Student: Which surface of the target, an Enterocin A Immunity superfamily protein from Furfurilactobacillus siliginis, does this minibinder cover?

The target reads: MKQTEAIQQAAKDEVHELYNRLSQRTEQSVALLDITDVLMQVYRKIDTTERPEQLLDQLMNYIRNTSMVHHLHFSRDEEANIINLETLGTRVGFNSRSRSVVTKQEFYKLGEVVPQHSAK

The starting binder reads: SEIEEFFERIKKVISPDNVSRYKEYIQIFEEYLEEDDDDDDYEEEKEELREIIKRLKELIEEVENQ

In silico complex, binder last:
Amino acid sequence: MKQTEAIQQAAKDEVHELYNRLSQRTEQSVALLDITDVLMQVYRKIDTTERPEQLLDQLMNYIRNTSMVHHLHFSRDEEANIINLETLGTRVGFNSRSRSVVTKQEFYKLGEVVPQHSAK
Amino acid sequence: SEIEEFFERIKKVISPDNVSRYKEYIQIFEEYLEEDDDDDDYEEEKEELREIIKRLKELIEEVENQ
Repeated sequence: MKQTEAIQQAAKDEVHELYNRLSQRTEQSVALLDITDVLMQVYRKIDTTERPEQLLDQLMNYIRNTSMVHHLHFSRDEEANIINLETLGTRVGFNSRSRSVVTKQEFYKLGEVVPQHSAK
Repeated sequence: SEIEEFFERIKKVISPDNVSRYKEYIQIFEEYLEEDDDDDDYEEEKEELREIIKRLKELIEEVENQ
């Protein structure tokens, strides 16, 4: 119980920092906007989820896959936030990490509107 | 391995300015390992966590001795 709260609070801080850094970039691609949307969803849910380490694993899967597909490059400070989130998620072990591709819709509940972004 | 790749990434970003966060994470992990909730199903994961803690401590010492 106390351990879960410590993970939740640390994760919230890292998500908040990463969100702010990415949102402050002058150039906002569709992929970057999708990542910041997902970060906001994780920020809102991390306090109430029964398995914060699983939510973090899903988040890291999403970020790494999206960055790979869209050739996103992170600054040193942004990468530090990402690595810190990965560190907080390692409690479940590397063998237990999800291997399926995680999509943006997985961070939204049934019936929630998933924001759509497009290049105009 | 995934653990080796993970530590290679940490080495690129760790510095005297942020080492305190890793110390905080170590404390969180050690408290988890000390809890009375020792499930047999999670022993492999706990052993990996012990290795992660050990290597984090070594890395922190290297950073602080620079």

Tutor: It covers the target's helical stretches from Q3 to E17 and R76 to T90, plus a loop bearing R91 and F94. All structures and binding outcomes here are computed, not measured. Each mutation alters the binder, and each mutant faces the incumbent, the best design so far.

Student: True or false: E2→P changes binding very little.

Tutor: True, as predicted. Glutamate and proline both rest against the target's F94, so the charge seems dispensable, and a helix usually tolerates proline this near its start. E2 stays.

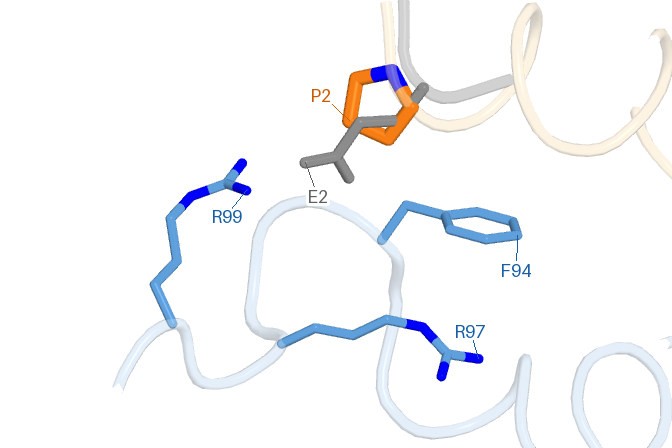
E2→P near the target's F94, R97 and R99, with the old side chain gray, the new one orange and target residues blue. In every panel, a dashed line is a polar contact in that particular model; only those that persist from model to model count as bonds in the text.

Student: Does Y25→G improve recognition of the target?

Tutor: No, predicted recognition worsens. Y25, in helix 2, hydrogen-bonds to the target's E14 and lies against its N84, T87 and L88. Glycine removes the whole side chain and may loosen the helix, and the mutant cannot be placed reliably.

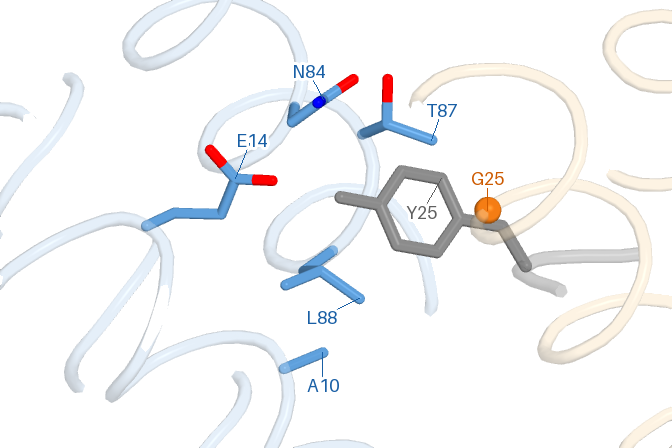
Y25→G beside the target's E14, N84, T87 and L88.

Student: Does Y25→L leave affinity intact?

Tutor: No, predicted affinity drops, and the placement is again uncertain. Leucine is hydrophobic but shorter and branched, so it probably cannot cover the surface that the flat ring does.

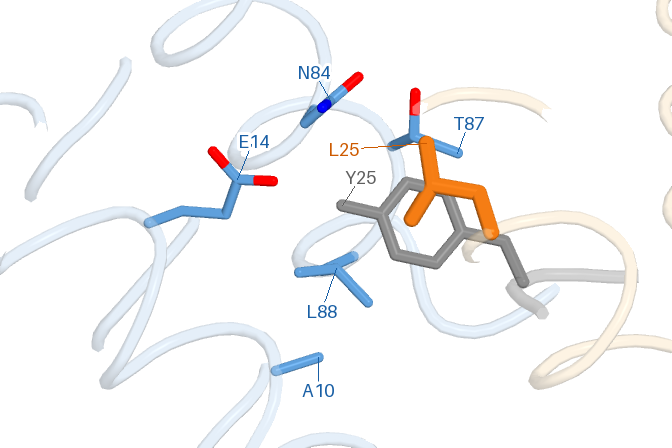
Y25→L beside the target's E14, N84, T87 and L88.

Student: Does the Y25→F mutant outperform the incumbent?

Tutor: Yes, it is predicted to, and it takes over. Phenylalanine keeps the packing against the target's N84, T87 and L88. The hydrogen bond to target E14 goes, as does a salt bridge from binder R21 to target E17. The three substitutions together suggest that the ring matters and the hydroxyl is expendable, though the contacts do not explain the gain.

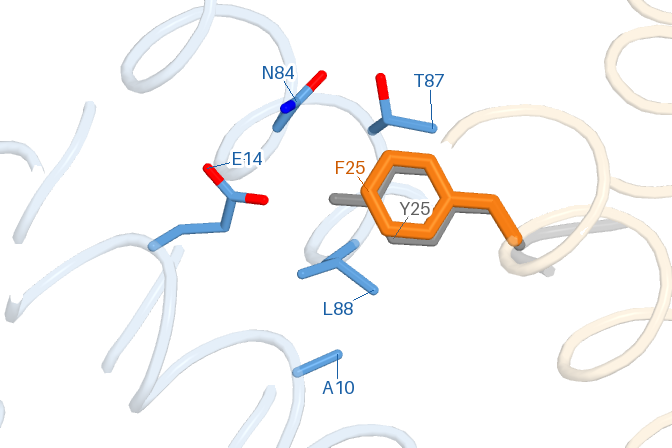
Y25→F beside the target's E14, N84, T87 and L88.

Student: In which direction does L49→A push binding?

Tutor: Downward, in the prediction. L49, in helix 3, only grazes the target's T90 and R91, and alanine makes no lasting contact. Binder F29 also loses target L88, although other contacts appear, including the restored R21 bridge. Leucine may help brace the binder's helices.

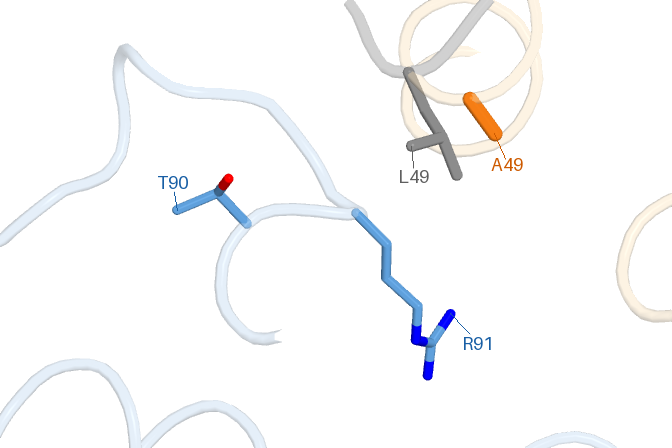
L49→A near the target's T90 and R91.

Student: True or false: E2→P, now alongside F25, changes binding very little.

Tutor: True, the predictions are about level. Proline again keeps the contact with target F94. Binder E48 slips off target G93 at no evident cost, and the incumbent stands.

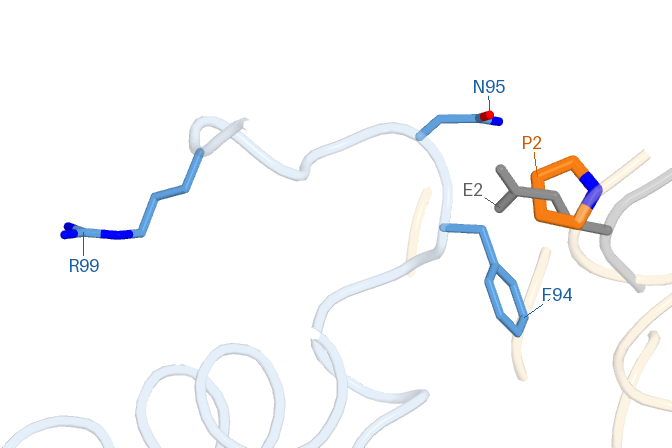
E2→P near the target's F94, N95 and R99.

Student: Does I14→E with L56→R improve recognition?

Tutor: No, predicted recognition is far worse, with no dependable binding position. The binder's I14, in a loop, only brushes target R76, and its L56, in helix 3, only brushes target T87. Charges replacing these hydrophobic side chains could disturb the binder's own packing, but neither mutation can be blamed separately.

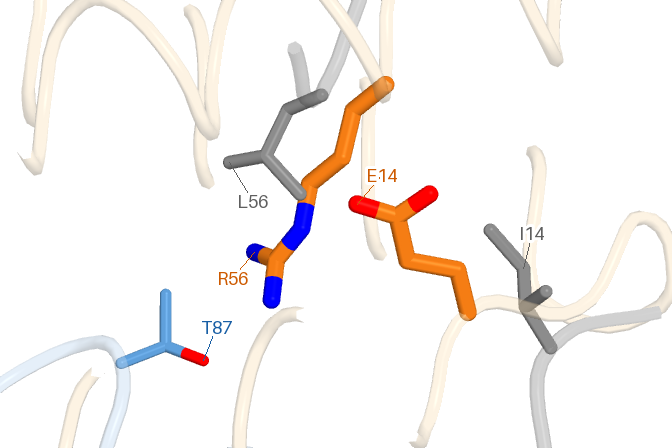
The I14→E, L56→R mutant laid onto the incumbent's pose, with the target's T87.

Student: Does F29→Y leave affinity intact?

Tutor: No, modelled affinity drops. F29, in helix 2, sits against the target's T87 and L88, while the tyrosine mutant has no trustworthy placement. The added hydroxyl may be crowded, or buried without a partner.

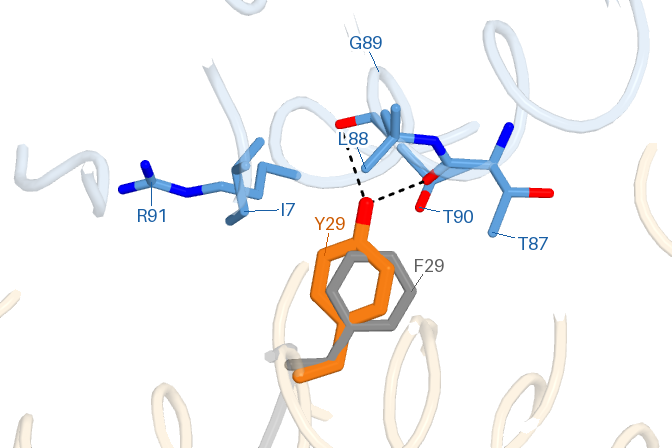
F29→Y among the target's I7, T87, L88, T90 and R91.

Student: Does the mutant with F6→L and E35→S outperform the incumbent?

Tutor: Yes, by a large predicted margin, and both mutations carry forward. In helix 1, F6 touches the target's E86, T87, T90 and F94, whereas leucine keeps only T87. In the binder's loop, serine touches target Q3 just as E35 does. Binder Y22 gains packing with target N84, and binder L49 with target R91, while binder F25 and E48 lose target T87 and G93, respectively. A smaller residue at 6 may let the helices settle better, but either mutation could be responsible.

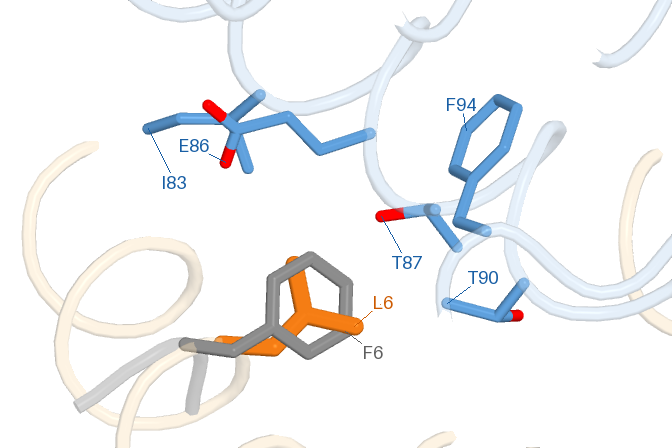
F6→L among the target's I83, E86, T87, T90 and F94.

Student: In which direction does V13→W push binding?

Tutor: Sharply downward, as computed. V13, in helix 1, nestles among the target's R76, E79, A80 and I83, and its backbone hydrogen-bonds to R76. Tryptophan keeps only the packing with R76 and I83. Elsewhere, binder F25 regains target T87, but binder Y22 loses its packing with target N84. The large ring probably props the helix away from a snug site.

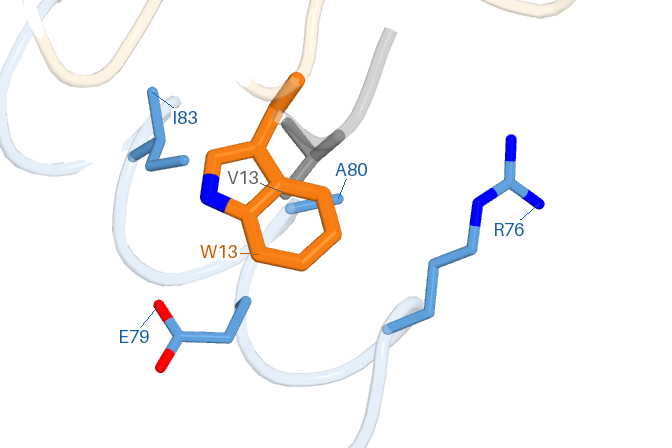
V13→W against the target's R76, E79, A80 and I83.

Student: True or false: E48→V changes binding very little.

Tutor: False; predicted binding improves, making this the incumbent. E48, in helix 3, hydrogen-bonds to target N95, whereas valine just skims target T90. Binder E45, a helical turn away, now packs against target R91 and forms a salt bridge with it. Removing the neighboring acid may favor that pairing, which seems worth more than the lost bond.

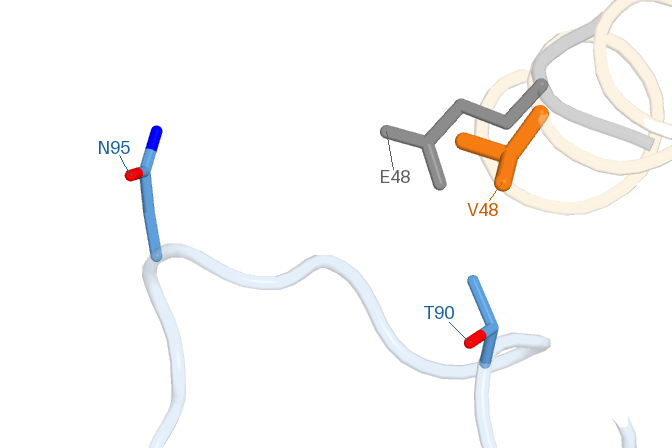
E48→V near the target's T90 and N95.

Student: Does F29→H improve recognition?

Tutor: No, predicted recognition worsens greatly. Histidine puts a smaller, polar ring where phenylalanine meets the target's T87 and L88, and the binder's position becomes uncertain. Taken with the tyrosine result, this suggests that the site wants a fully nonpolar ring.

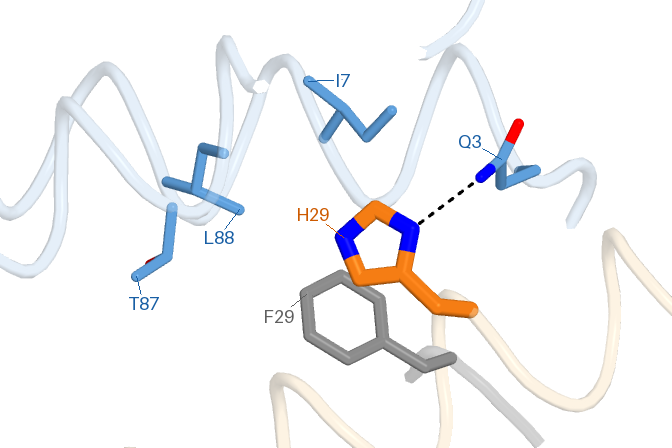
F29→H among the target's Q3, I7, T87 and L88.

Student: Does F29→H combined with Y32→F leave affinity intact?

Tutor: No, predicted affinity falls steeply. Y32, also in helix 2, rests on the target's Q3 and I7, but the mutant gives no reliable contacts to compare. F29→H alone already brings a large loss, so we learn only that Y32→F does not rescue it.

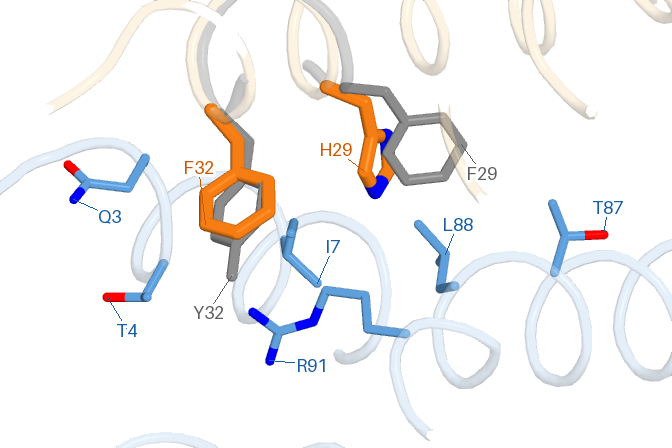
The F29→H, Y32→F mutant laid onto the incumbent's pose, near the target's Q3, I7, T87 and L88.

Student: Does the I52→L mutant outperform the incumbent?

Tutor: No, it is predicted to underperform. I52, in helix 3, touches target T90, and leucine reaches target T87 as well. However, binder V13 loses target E79, and binder E45 loses its packing with target R91. The different branching may shift the binder enough to loosen contacts elsewhere.

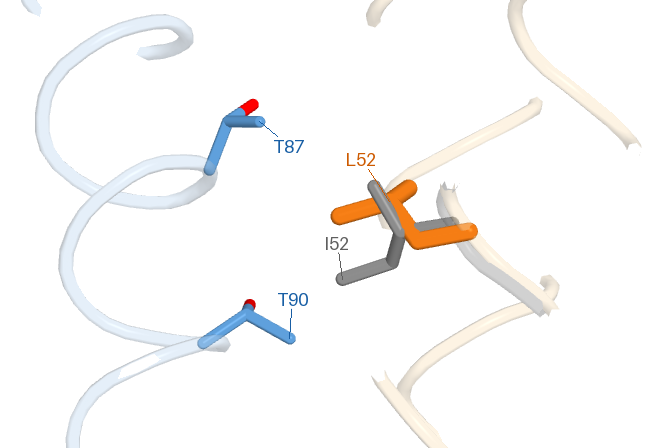
I52→L beside the target's T87 and T90.

Student: In which direction does R21→Y with E45→D push binding?

Tutor: Far downward, in the prediction, and no convincing placement emerges. R21, in helix 2, forms salt bridges with the target's E14 and E17, and binder E45 forms one with target R91. Tyrosine lacks the positive charge, and the shorter aspartate may not reach its partner. Their separate effects are unknown.

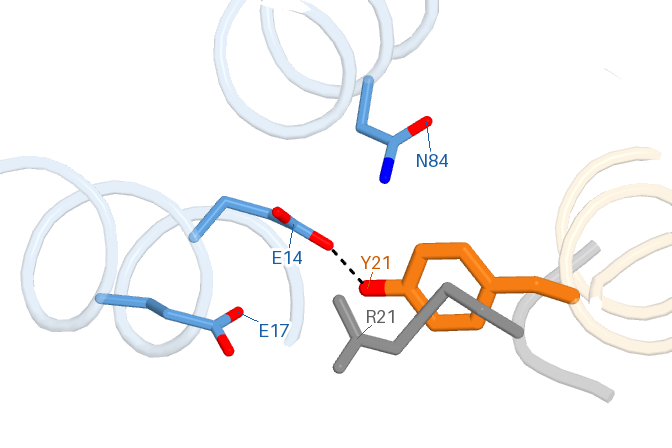
R21→Y near the target's E14, E17 and N84.

Student: True or false: D17→E changes binding very little.

Tutor: True, by the predictions. Neither acid makes lasting contact with the target from this binder loop, and the charge is conserved. Binder L49 loses its packing with target R91 without apparent penalty. D17 stays.

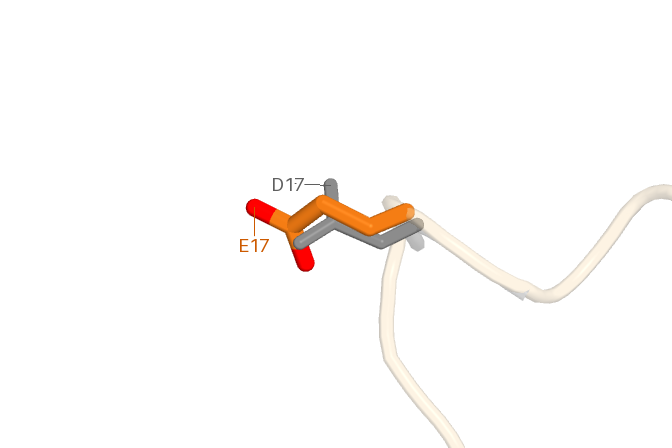
D17→E, with no target residue close enough to be drawn.

Student: Which design comes out best overall?

Tutor: The one carrying F6→L, Y25→F, E35→S and E48→V. It is predicted to bind far better than the starting design, and its interface is modelled with confidence.

Its sequence is: SEIEELFERIKKVISPDNVSRYKEFIQIFEEYLESDDDDDDYEEEKEVLREIIKRLKELIEEVENQ

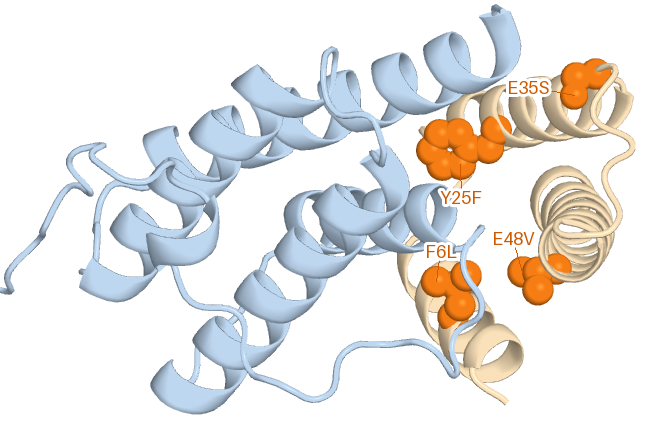
The whole final complex, with the target pale blue, the binder pale orange and side chains that differ from the start as orange spheres.

Student: So what does this target want from a binder?

Tutor: The predictions favor a nonpolar center, with phenylalanines at binder positions 25 and 29 covering the target's N84, T87 and L88. Around them, they favor a compact valine at 13 against target A80 and I83, isoleucine at 52 against target T90, and leucine at 49. Leucine at 6 and serine at 35 are supported only as a pair.

Toward the edges, the favored design matches charges: binder R21 meets the target's E14 and E17, binder R9 its E79 and E86, and binder E45 its R91, with valine preferred over another acid at 48. None of these charged residues at 9, 21 or 45 is mutated alone, so their individual worth is uncertain. Binder positions 2 and 17 tolerate the substitutions tried.

The predictions argue against losing the ring at 25, polar rings at 29, tryptophan's bulk at 13, trimming 49, changing the branching at 52, and charging 14 and 56 together. They favor a good overall fit, which a longer list of contacts at one residue does not guarantee.